Sequential substitutions in a three-contact-helix minibinder against MraZ

The target is the transcriptional regulator MraZ from Eubacteriales, a DNA-binding protein of bacteria; the chain considered here may be one domain of it. The binder is a minibinder of 70 residues. Both chains are numbered sequentially.

Target sequence: MSGELPYSIDQKGRMSFPQRFRDIIGERFMLTRGANHRLVAYSEEKWQSLVDKISAMHPGREKEMLTHMYVKGANPVETDKLGRILVPQALREYAGLIKDVYVVGAIDVAEIWDKSTYEDYTQSIDTEALYAAMAALE

Starting binder sequence: SSSSSKEIVIEVLRVLLNYGGENDEILKKKVSKVRKKAKNKAIVKAIDIIVKMFENGKIDELMEIIIKLI

Modelled complex:
Amino acid sequence: MSGELPYSIDQKGRMSFPQRFRDIIGERFMLTRGANHRLVAYSEEKWQSLVDKISAMHPGREKEMLTHMYVKGANPVETDKLGRILVPQALREYAGLIKDVYVVGAIDVAEIWDKSTYEDYTQSIDTEALYAAMAALE
Amino acid sequence: SSSSSKEIVIEVLRVLLNYGGENDEILKKKVSKVRKKAKNKAIVKAIDIIVKMFENGKIDELMEIIIKLI
Repeated sequence: MSGELPYSIDQKGRMSFPQRFRDIIGERFMLTRGANHRLVAYSEEKWQSLVDKISAMHPGREKEMLTHMYVKGANPVETDKLGRILVPQALREYAGLIKDVYVVGAIDVAEIWDKSTYEDYTQSIDTEALYAAMAALE
Repeated sequence: SSSSSKEIVIEVLRVLLNYGGENDEILKKKVSKVRKKAKNKAIVKAIDIIVKMFENGKIDELMEIIIKLI
């Protein structure tokens, strides 16, 4: 999945979700919190892989924090006949989704962002420096 | 090599995320001890960025780094 696609969300939390992303992750998928006040859409298979990785971690505060942030807030969503999803209110409040949103393809997941939040995030130099340093770990 | 590098970075993240705010000098010593295990400049740079993110309160981003490494 790739691309940054502009959409709108309505007052009830309905928004279109790109067909080409649904072709990859399915018409039913898991929506959860991500860092920087974004939402992340996982295929059912990718979601299970993430849960399994967290579940396999040794007990500790980091496992509890990951479980709280990424597992406890997750919601299944399904596209309707018009290709729209309903974003749960708690997730809309977390991500600040009011009207203008981006749906972003991030290889094997999709992301949902408030437009202004995404534009501010993409200008961060610290994020670029970290990813450059982490690429050297590969 | 690359697996050992990820383990060092994960260890730093565990030390930081388990810190309850009780004594910053002990935290600094624990992080310094793990940092000394780093065998190359890229690992050291990654650790230093991660520590800066922690000091700036970017806890959510640190959690996502763990997800990418596990």

Every structure and every binding outcome described here is the output of a structure prediction model, not of a laboratory measurement.

In the starting model, three binder helices touch the target. Helix 1 runs past the target's Glu62 and Met65, where binder Arg14 forms a salt bridge with Glu62. Helix 3 lies against the target's C-terminal helix, with binder Ile43, Ile49 and Met53 on Ala129, Leu130 and Leu137. Helix 4 covers the ground between them: its Glu61 and Glu64 meet the polar edge at Asn36, Arg38 and Tyr70, while its Met63 and Ile67 rest on Met65, Leu66 and Tyr70. Each variant below is compared with the incumbent, the best design up to that point.

1. The binder is changed by E64D, in helix 4. What follows for binding is a predicted enhancement, of plain size. In the starting design, Glu64 hydrogen-bonds through its side chain to the backbone of target Ala35 and to Tyr70, and pairs with Arg38. Asp64 keeps the first two bonds and adds one from its own backbone to Tyr70, although the salt bridge with Arg38 is no longer seen. A plausible reason is that the shorter acid retains the needed charge and polarity in a more compact form. E64D is carried forward.

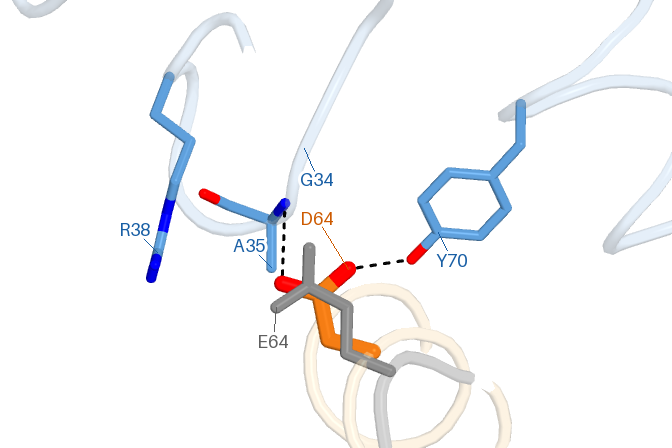
E64D in close-up, with the old side chain gray, the new one orange and target residues Gly34, Ala35, Arg38 and Tyr70 blue. These views use one predicted model apiece and draw its polar contacts as dashes; some don't hold up in repeat predictions, and the text doesn't count them.

2. If we introduce N18E, I49L, D64W and I67P together, what we will see is, by prediction, far looser binding. In the incumbent, Asn18 of helix 1 hydrogen-bonds to the backbone of target Arg61, Ile49 of helix 3 touches Leu130, Asp64 holds Ala35 and Tyr70, and Ile67 of helix 4 sits among Leu50, Ile54, Leu66 and Tyr70. The model finds no trustworthy placement for the variant, so no new contacts can be described. Proline is a well-known helix breaker, which may contribute at position 67, but the four effects cannot be separated. The incumbent stands.

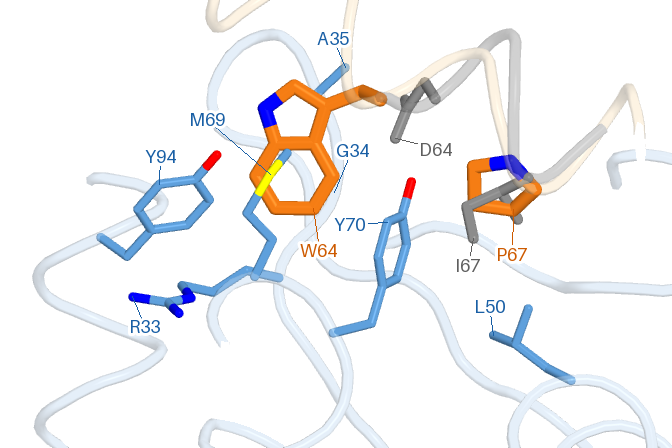
D64W and I67P in close-up, with target residues Arg33, Gly34, Ala35, Leu50, Met69, Tyr70 and Tyr94.

3. Once I49F is made, in helix 3, the predicted interaction with the target is preserved, about as in the incumbent. Ile49 touches only Leu130 of the target; Phe49 reaches Ala129, Leu130 and Ala133. The wider contact brings no clear predicted gain. Elsewhere, binder Tyr19 loses its backbone hydrogen bond to Arg61 and Leu69 loses Met134, which may offset it. The substitution is not kept.

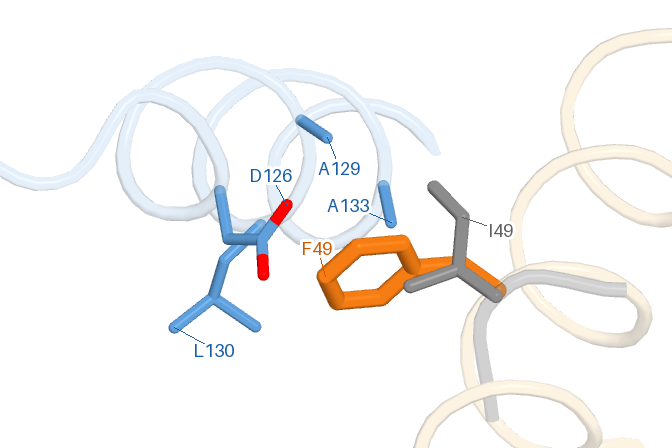
I49F in close-up, with target residues Asp126, Ala129, Leu130 and Ala133.

4. The binder is changed by K36A, in helix 2. What follows for binding is no net effect, according to the prediction. Lys36 has no lasting contact with the target, and neither does Ala36. The likely reason is simply that this position lies away from the interface, so losing a charge there costs little. The incumbent keeps Lys36.

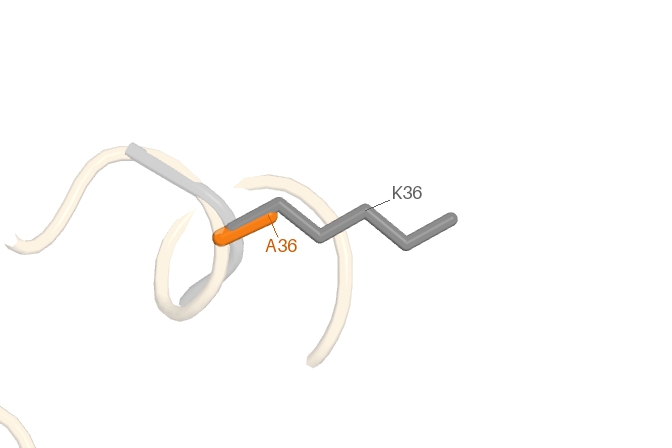
K36A in close-up, with no target residue near enough to be drawn.

5. If we introduce G21F, in the loop after helix 1, what we will see is steady binding, as predicted. Gly21 has no side chain to offer and makes no lasting contact, whereas Phe21 lies against target Arg61. Nearby, Leu17 gains a backbone hydrogen bond to Arg61 while Tyr19 loses its own. This exchange may explain why the added ring brings no clear benefit. Gly21 remains in the incumbent.

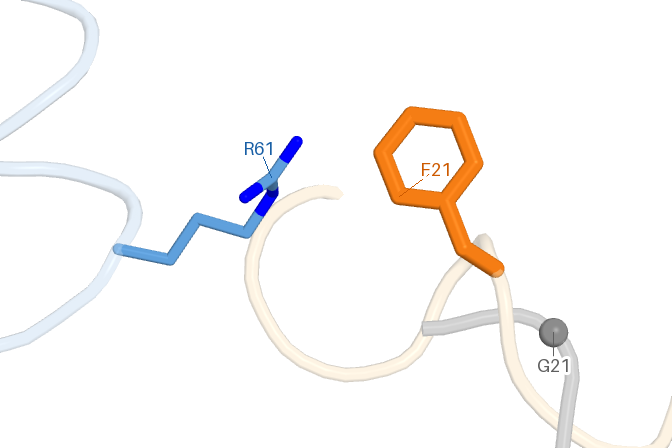
G21F in close-up, with target residue Arg61.

6. Once S3E, A46I, D60K and E61S are made together, the interaction with the target is severely undermined in the prediction. Ser3, near the N-terminus, has no lasting contact in the incumbent, and Ala46 of helix 3 only grazes Leu130. At the start of helix 4, Asp60 lies on Ala35 and hydrogen-bonds to the backbone of Asn36, and Glu61 hydrogen-bonds to Asn36 as well. The variant's pose is too uncertain to read. Losing both acids beside Asn36 may matter, but the combination does not isolate them. The incumbent is unchanged.

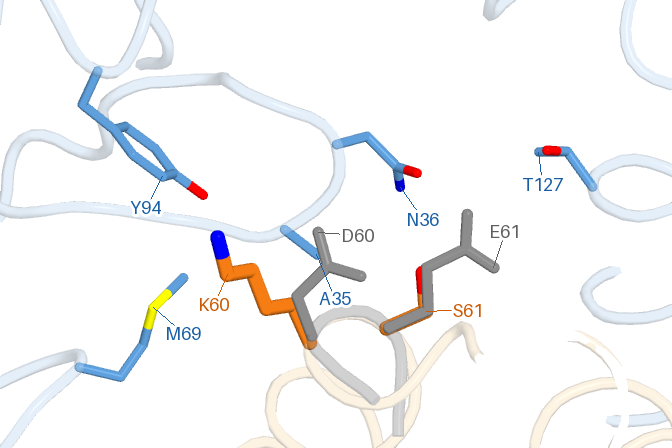
D60K and E61S in close-up, with target residues Ala35, Asn36, Met69, Tyr94 and Thr127.

7. The binder is changed by E61L, in helix 4. What follows for binding is a predicted impairment, of plain size. Glu61 hydrogen-bonds to target Asn36 and lies against it; Leu61 makes only glancing contact with Ala35, Asn36, Asp126 and Leu130. In the same model, Asp64 loses its side-chain hydrogen bonds to Ala35 and Tyr70. The probable reason is that leucine cannot replace the acid's hydrogen bond at a polar spot. Glu61 is retained.

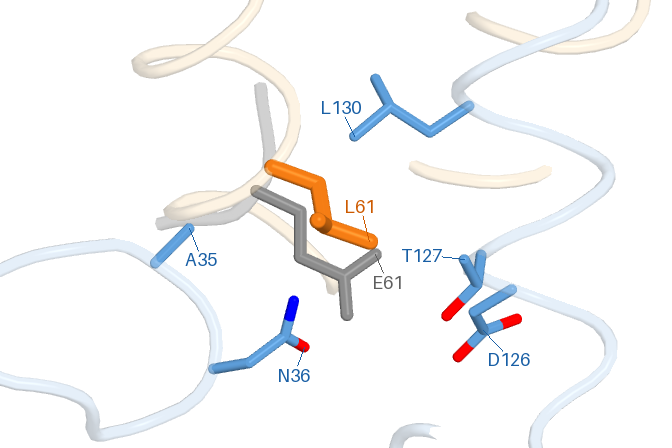
E61L in close-up, with target residues Ala35, Asn36, Asp126, Thr127 and Leu130.

8. If we introduce M63F, in helix 4, what we will see is looser binding, by a plain margin in the prediction. Met63 touches Met65, Leu66, Met69 and Tyr70 of the target, and Phe63 touches the same four. The direct contacts therefore do not explain the result. Some losses appear elsewhere, including backbone hydrogen bonds from Tyr19 to Arg61 and from Ile70 to Lys53. Met63 stays.

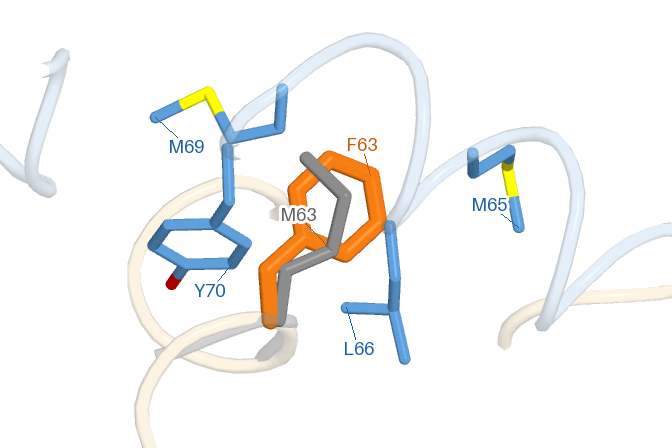
M63F in close-up, with target residues Met65, Leu66, Met69 and Tyr70.

9. Once L17E is made, in helix 1, the interaction with the target is strongly undermined, as the model predicts it. Leu17 makes light contact with Arg61, Glu62 and Met65. No reliable pose emerges for Glu17, so its new surroundings remain unknown. A likely reason is that a negative charge is poorly suited to a place beside the acidic Glu62 and the greasy Met65. The incumbent keeps Leu17.

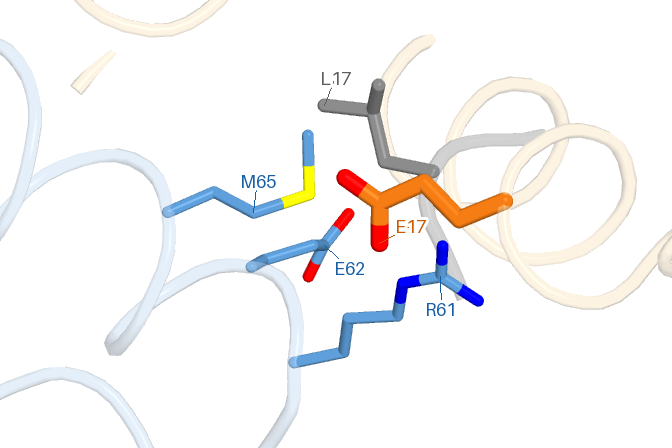
L17E in close-up, with target residues Arg61, Glu62 and Met65.

10. The binder is changed by R14Y, L17Y, D64S and L69Y together. What follows for binding is a large predicted impairment. In the incumbent, Arg14 pairs with target Glu62, Leu17 lies near Met65, Asp64 hydrogen-bonds to Ala35 and Tyr70, and Leu69 of helix 4 touches Met134. The model is unsure where the variant sits, so the new contacts cannot be compared. Serine lacks the charge of Asp64, which may be part of the cause, but three tyrosines arrive with it. None of the four is kept.

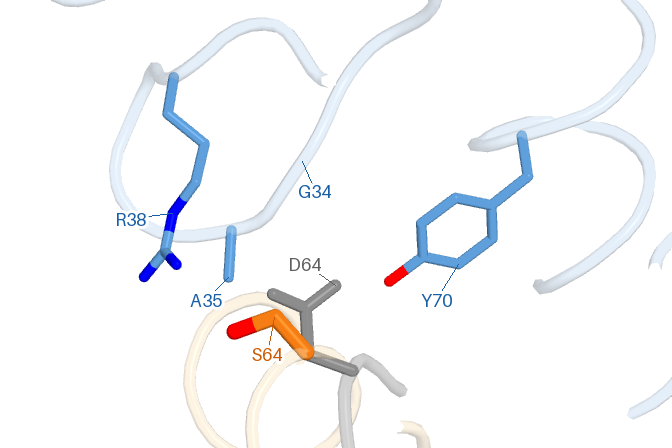
D64S in close-up, the variant laid onto the earlier design's pose, with target residues Gly34, Ala35, Arg38 and Tyr70.

11. If we introduce D64L, in helix 4, what we will see is far looser binding, in the model's estimate. Here position 64 is tested alone. Asp64 hydrogen-bonds through its side chain to the backbone of Ala35 and to Tyr70; the Leu64 variant has no dependable pose. Leucine's side chain can form neither bond, which is the likely reason for the loss. Asp64 is retained.

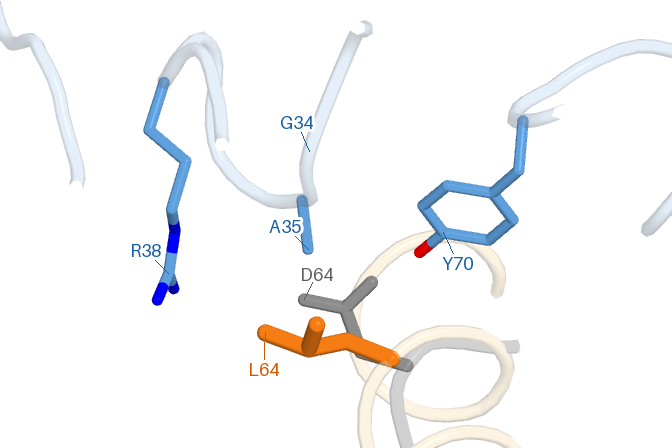
D64L in close-up, with target residues Gly34, Ala35, Arg38 and Tyr70.

12. Once R14S is made, in helix 1, the interaction with the target is strengthened, plainly so in the prediction. Arg14 lies on target Glu62 and forms a salt bridge with it. Ser14 replaces this with a hydrogen bond to the same residue, and neighboring Asn18 now lies against Glu62 too. Losing a salt bridge would not by itself suggest a gain, and the contacts do not fully explain it. R14S joins E64D in the new incumbent.

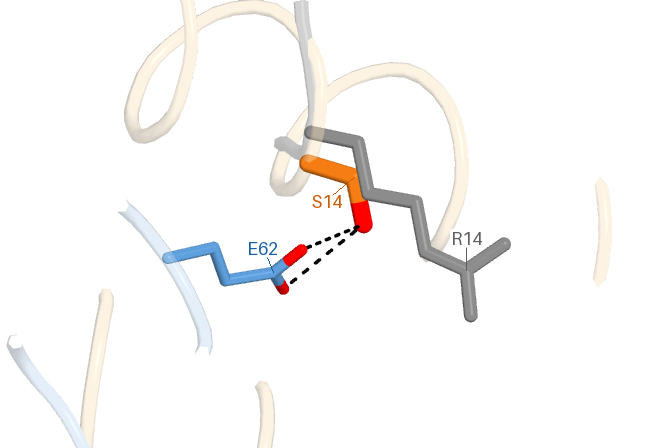
R14S in close-up, with target residue Glu62.

13. The binder is changed by S14R, I49L, M63L and I65L together. What follows for binding is a large predicted impairment. Arg14 recovers its salt bridge with Glu62, and Leu49 touches Ala129 and Leu130 just as Ile49 does. Leu63, however, keeps Met65 and Leu66 but loses Met69 and Tyr70, and position 65 in helix 4 moves from Leu130 to Met134. The reduced reach at position 63 may contribute, though the four substitutions cannot be told apart. The incumbent keeps Ser14, Ile49, Met63 and Ile65.

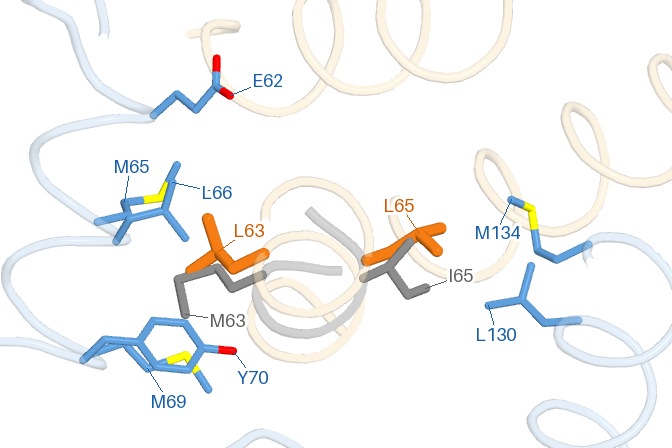
M63L and I65L in close-up, with target residues Glu62, Met65, Leu66, Met69, Tyr70, Leu130 and Met134.

14. If we introduce E61K, in helix 4, what we will see is much looser binding, as predicted. Glu61 in the incumbent hydrogen-bonds to target Asn36 and Thr127. Lys61 still lies against Asn36, but both hydrogen bonds are gone. The reversed charge probably suits this spot poorly, since the acid's bonds are not replaced. Glu61 stays in place.

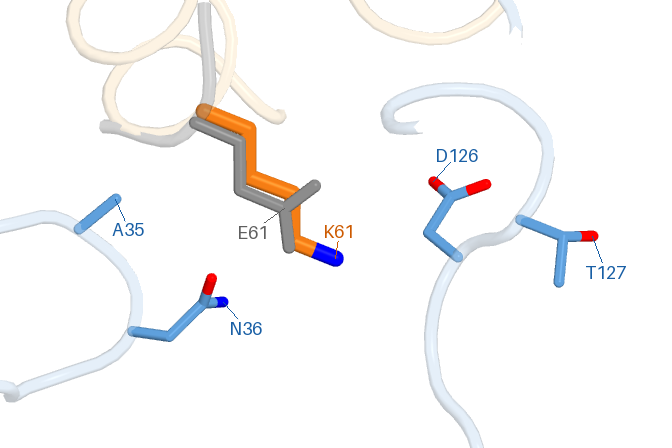
E61K in close-up, with target residues Ala35, Asn36, Asp126 and Thr127.

15. Once G21F, A46L, I66V and I67V are made together, the interaction with the target is strengthened, again by a plain predicted margin. Phe21 lies on Arg61, which Gly21 only grazed. In helix 3, Leu46 reaches Ala133, Met134 and Leu137 more firmly than Ala46 did. In helix 4, Val66 has lighter contact with Glu62 than Ile66, and Val67 keeps Leu50 and Tyr70 but gives up Leu66. The larger nonpolar side chain at 46 may help, but no single substitution can take the credit. All four are carried forward.

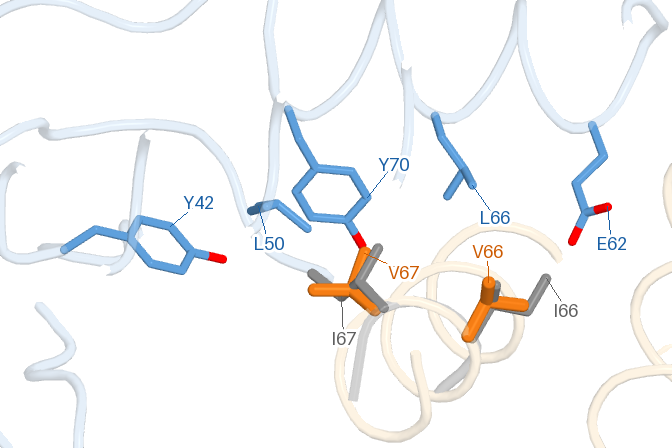
I67V and I66V in close-up, with target residues Tyr42, Leu50, Glu62, Leu66 and Tyr70.

16. The binder is changed by N18F, in helix 1. What follows for binding is a large predicted impairment. Asn18 hydrogen-bonds through its side chain to the backbone of target Arg61 and Glu62, and lies against Glu62. Phe18 cannot be placed with confidence. The likely reason is that its side chain offers no hydrogen bonds to replace those of asparagine. Asn18 is kept, and the incumbent is the design from the preceding paragraph.

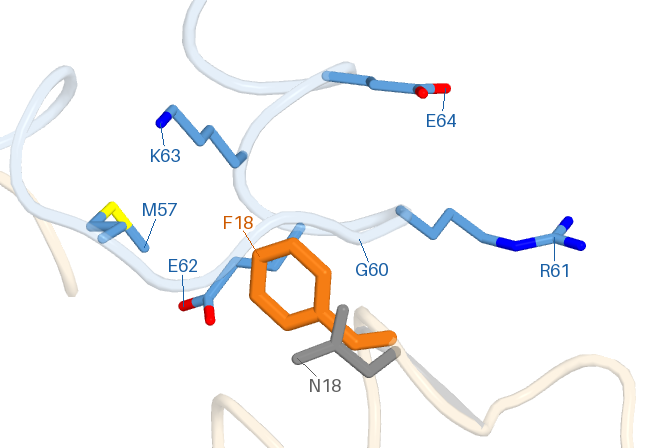
N18F in close-up, the variant laid onto the earlier design's pose, with target residues Met57, Gly60, Arg61, Glu62, Lys63 and Glu64.

The best design overall therefore carries R14S, G21F, A46L, E64D, I66V and I67V, and is predicted to bind far better than the starting design.

Final binder sequence: SSSSSKEIVIEVLSVLLNYGFENDEILKKKVSKVRKKAKNKAIVKLIDIIVKMFENGKIDELMDIVVKLI

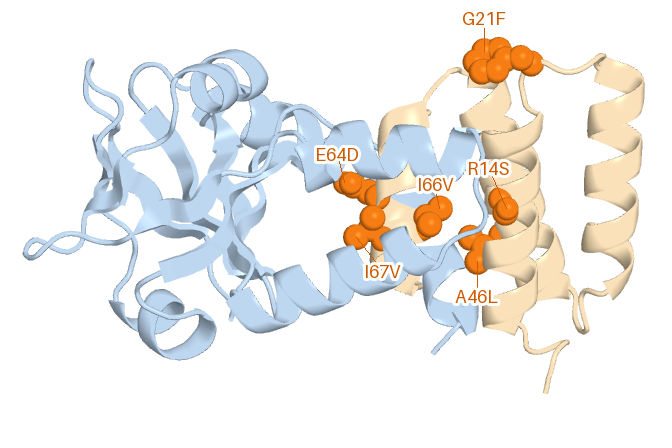
The whole final complex, with the target pale blue, the binder pale orange and the side chains that differ from the start shown as orange spheres.

What this target wants from a binder

The predictions favor a binder that satisfies two polar patches and fills the nonpolar surface between and beside them. The first patch is Ala35, Asn36 and Tyr70 of the target, met by helix 4. Position 64 favors a short acid: aspartate is predicted to improve on glutamate, and leucine alone is strongly disfavored. Tryptophan and serine appear there only in failed combinations. Position 61 favors glutamate, with leucine worse and lysine far worse.

The second patch is Arg61 and Glu62, met by helix 1. Position 18 favors asparagine, whose side chain reaches the target backbone; phenylalanine is strongly disfavored. Position 14 favors serine over arginine, a reminder that a visible salt bridge need not mean stronger predicted binding. Position 17, beside Met65, favors leucine and should not carry a negative charge.

On the nonpolar surface, position 63 favors methionine over phenylalanine, even though both touch the same residues. Position 49 accepts isoleucine or phenylalanine about equally. Leucine at 46 and valine at 66 and 67 belong to a successful combination, so their separate values are unknown. Phenylalanine at 21 is roughly neutral alone and acceptable in that combination. Position 36, away from the target, tolerates alanine.

The predictions therefore advise against replacing the hydrogen-bonding side chains at 18, 61 and 64 with nonpolar ones, and against judging a substitution by its number of contacts alone. Whether any of these designs binds in reality remains unknown.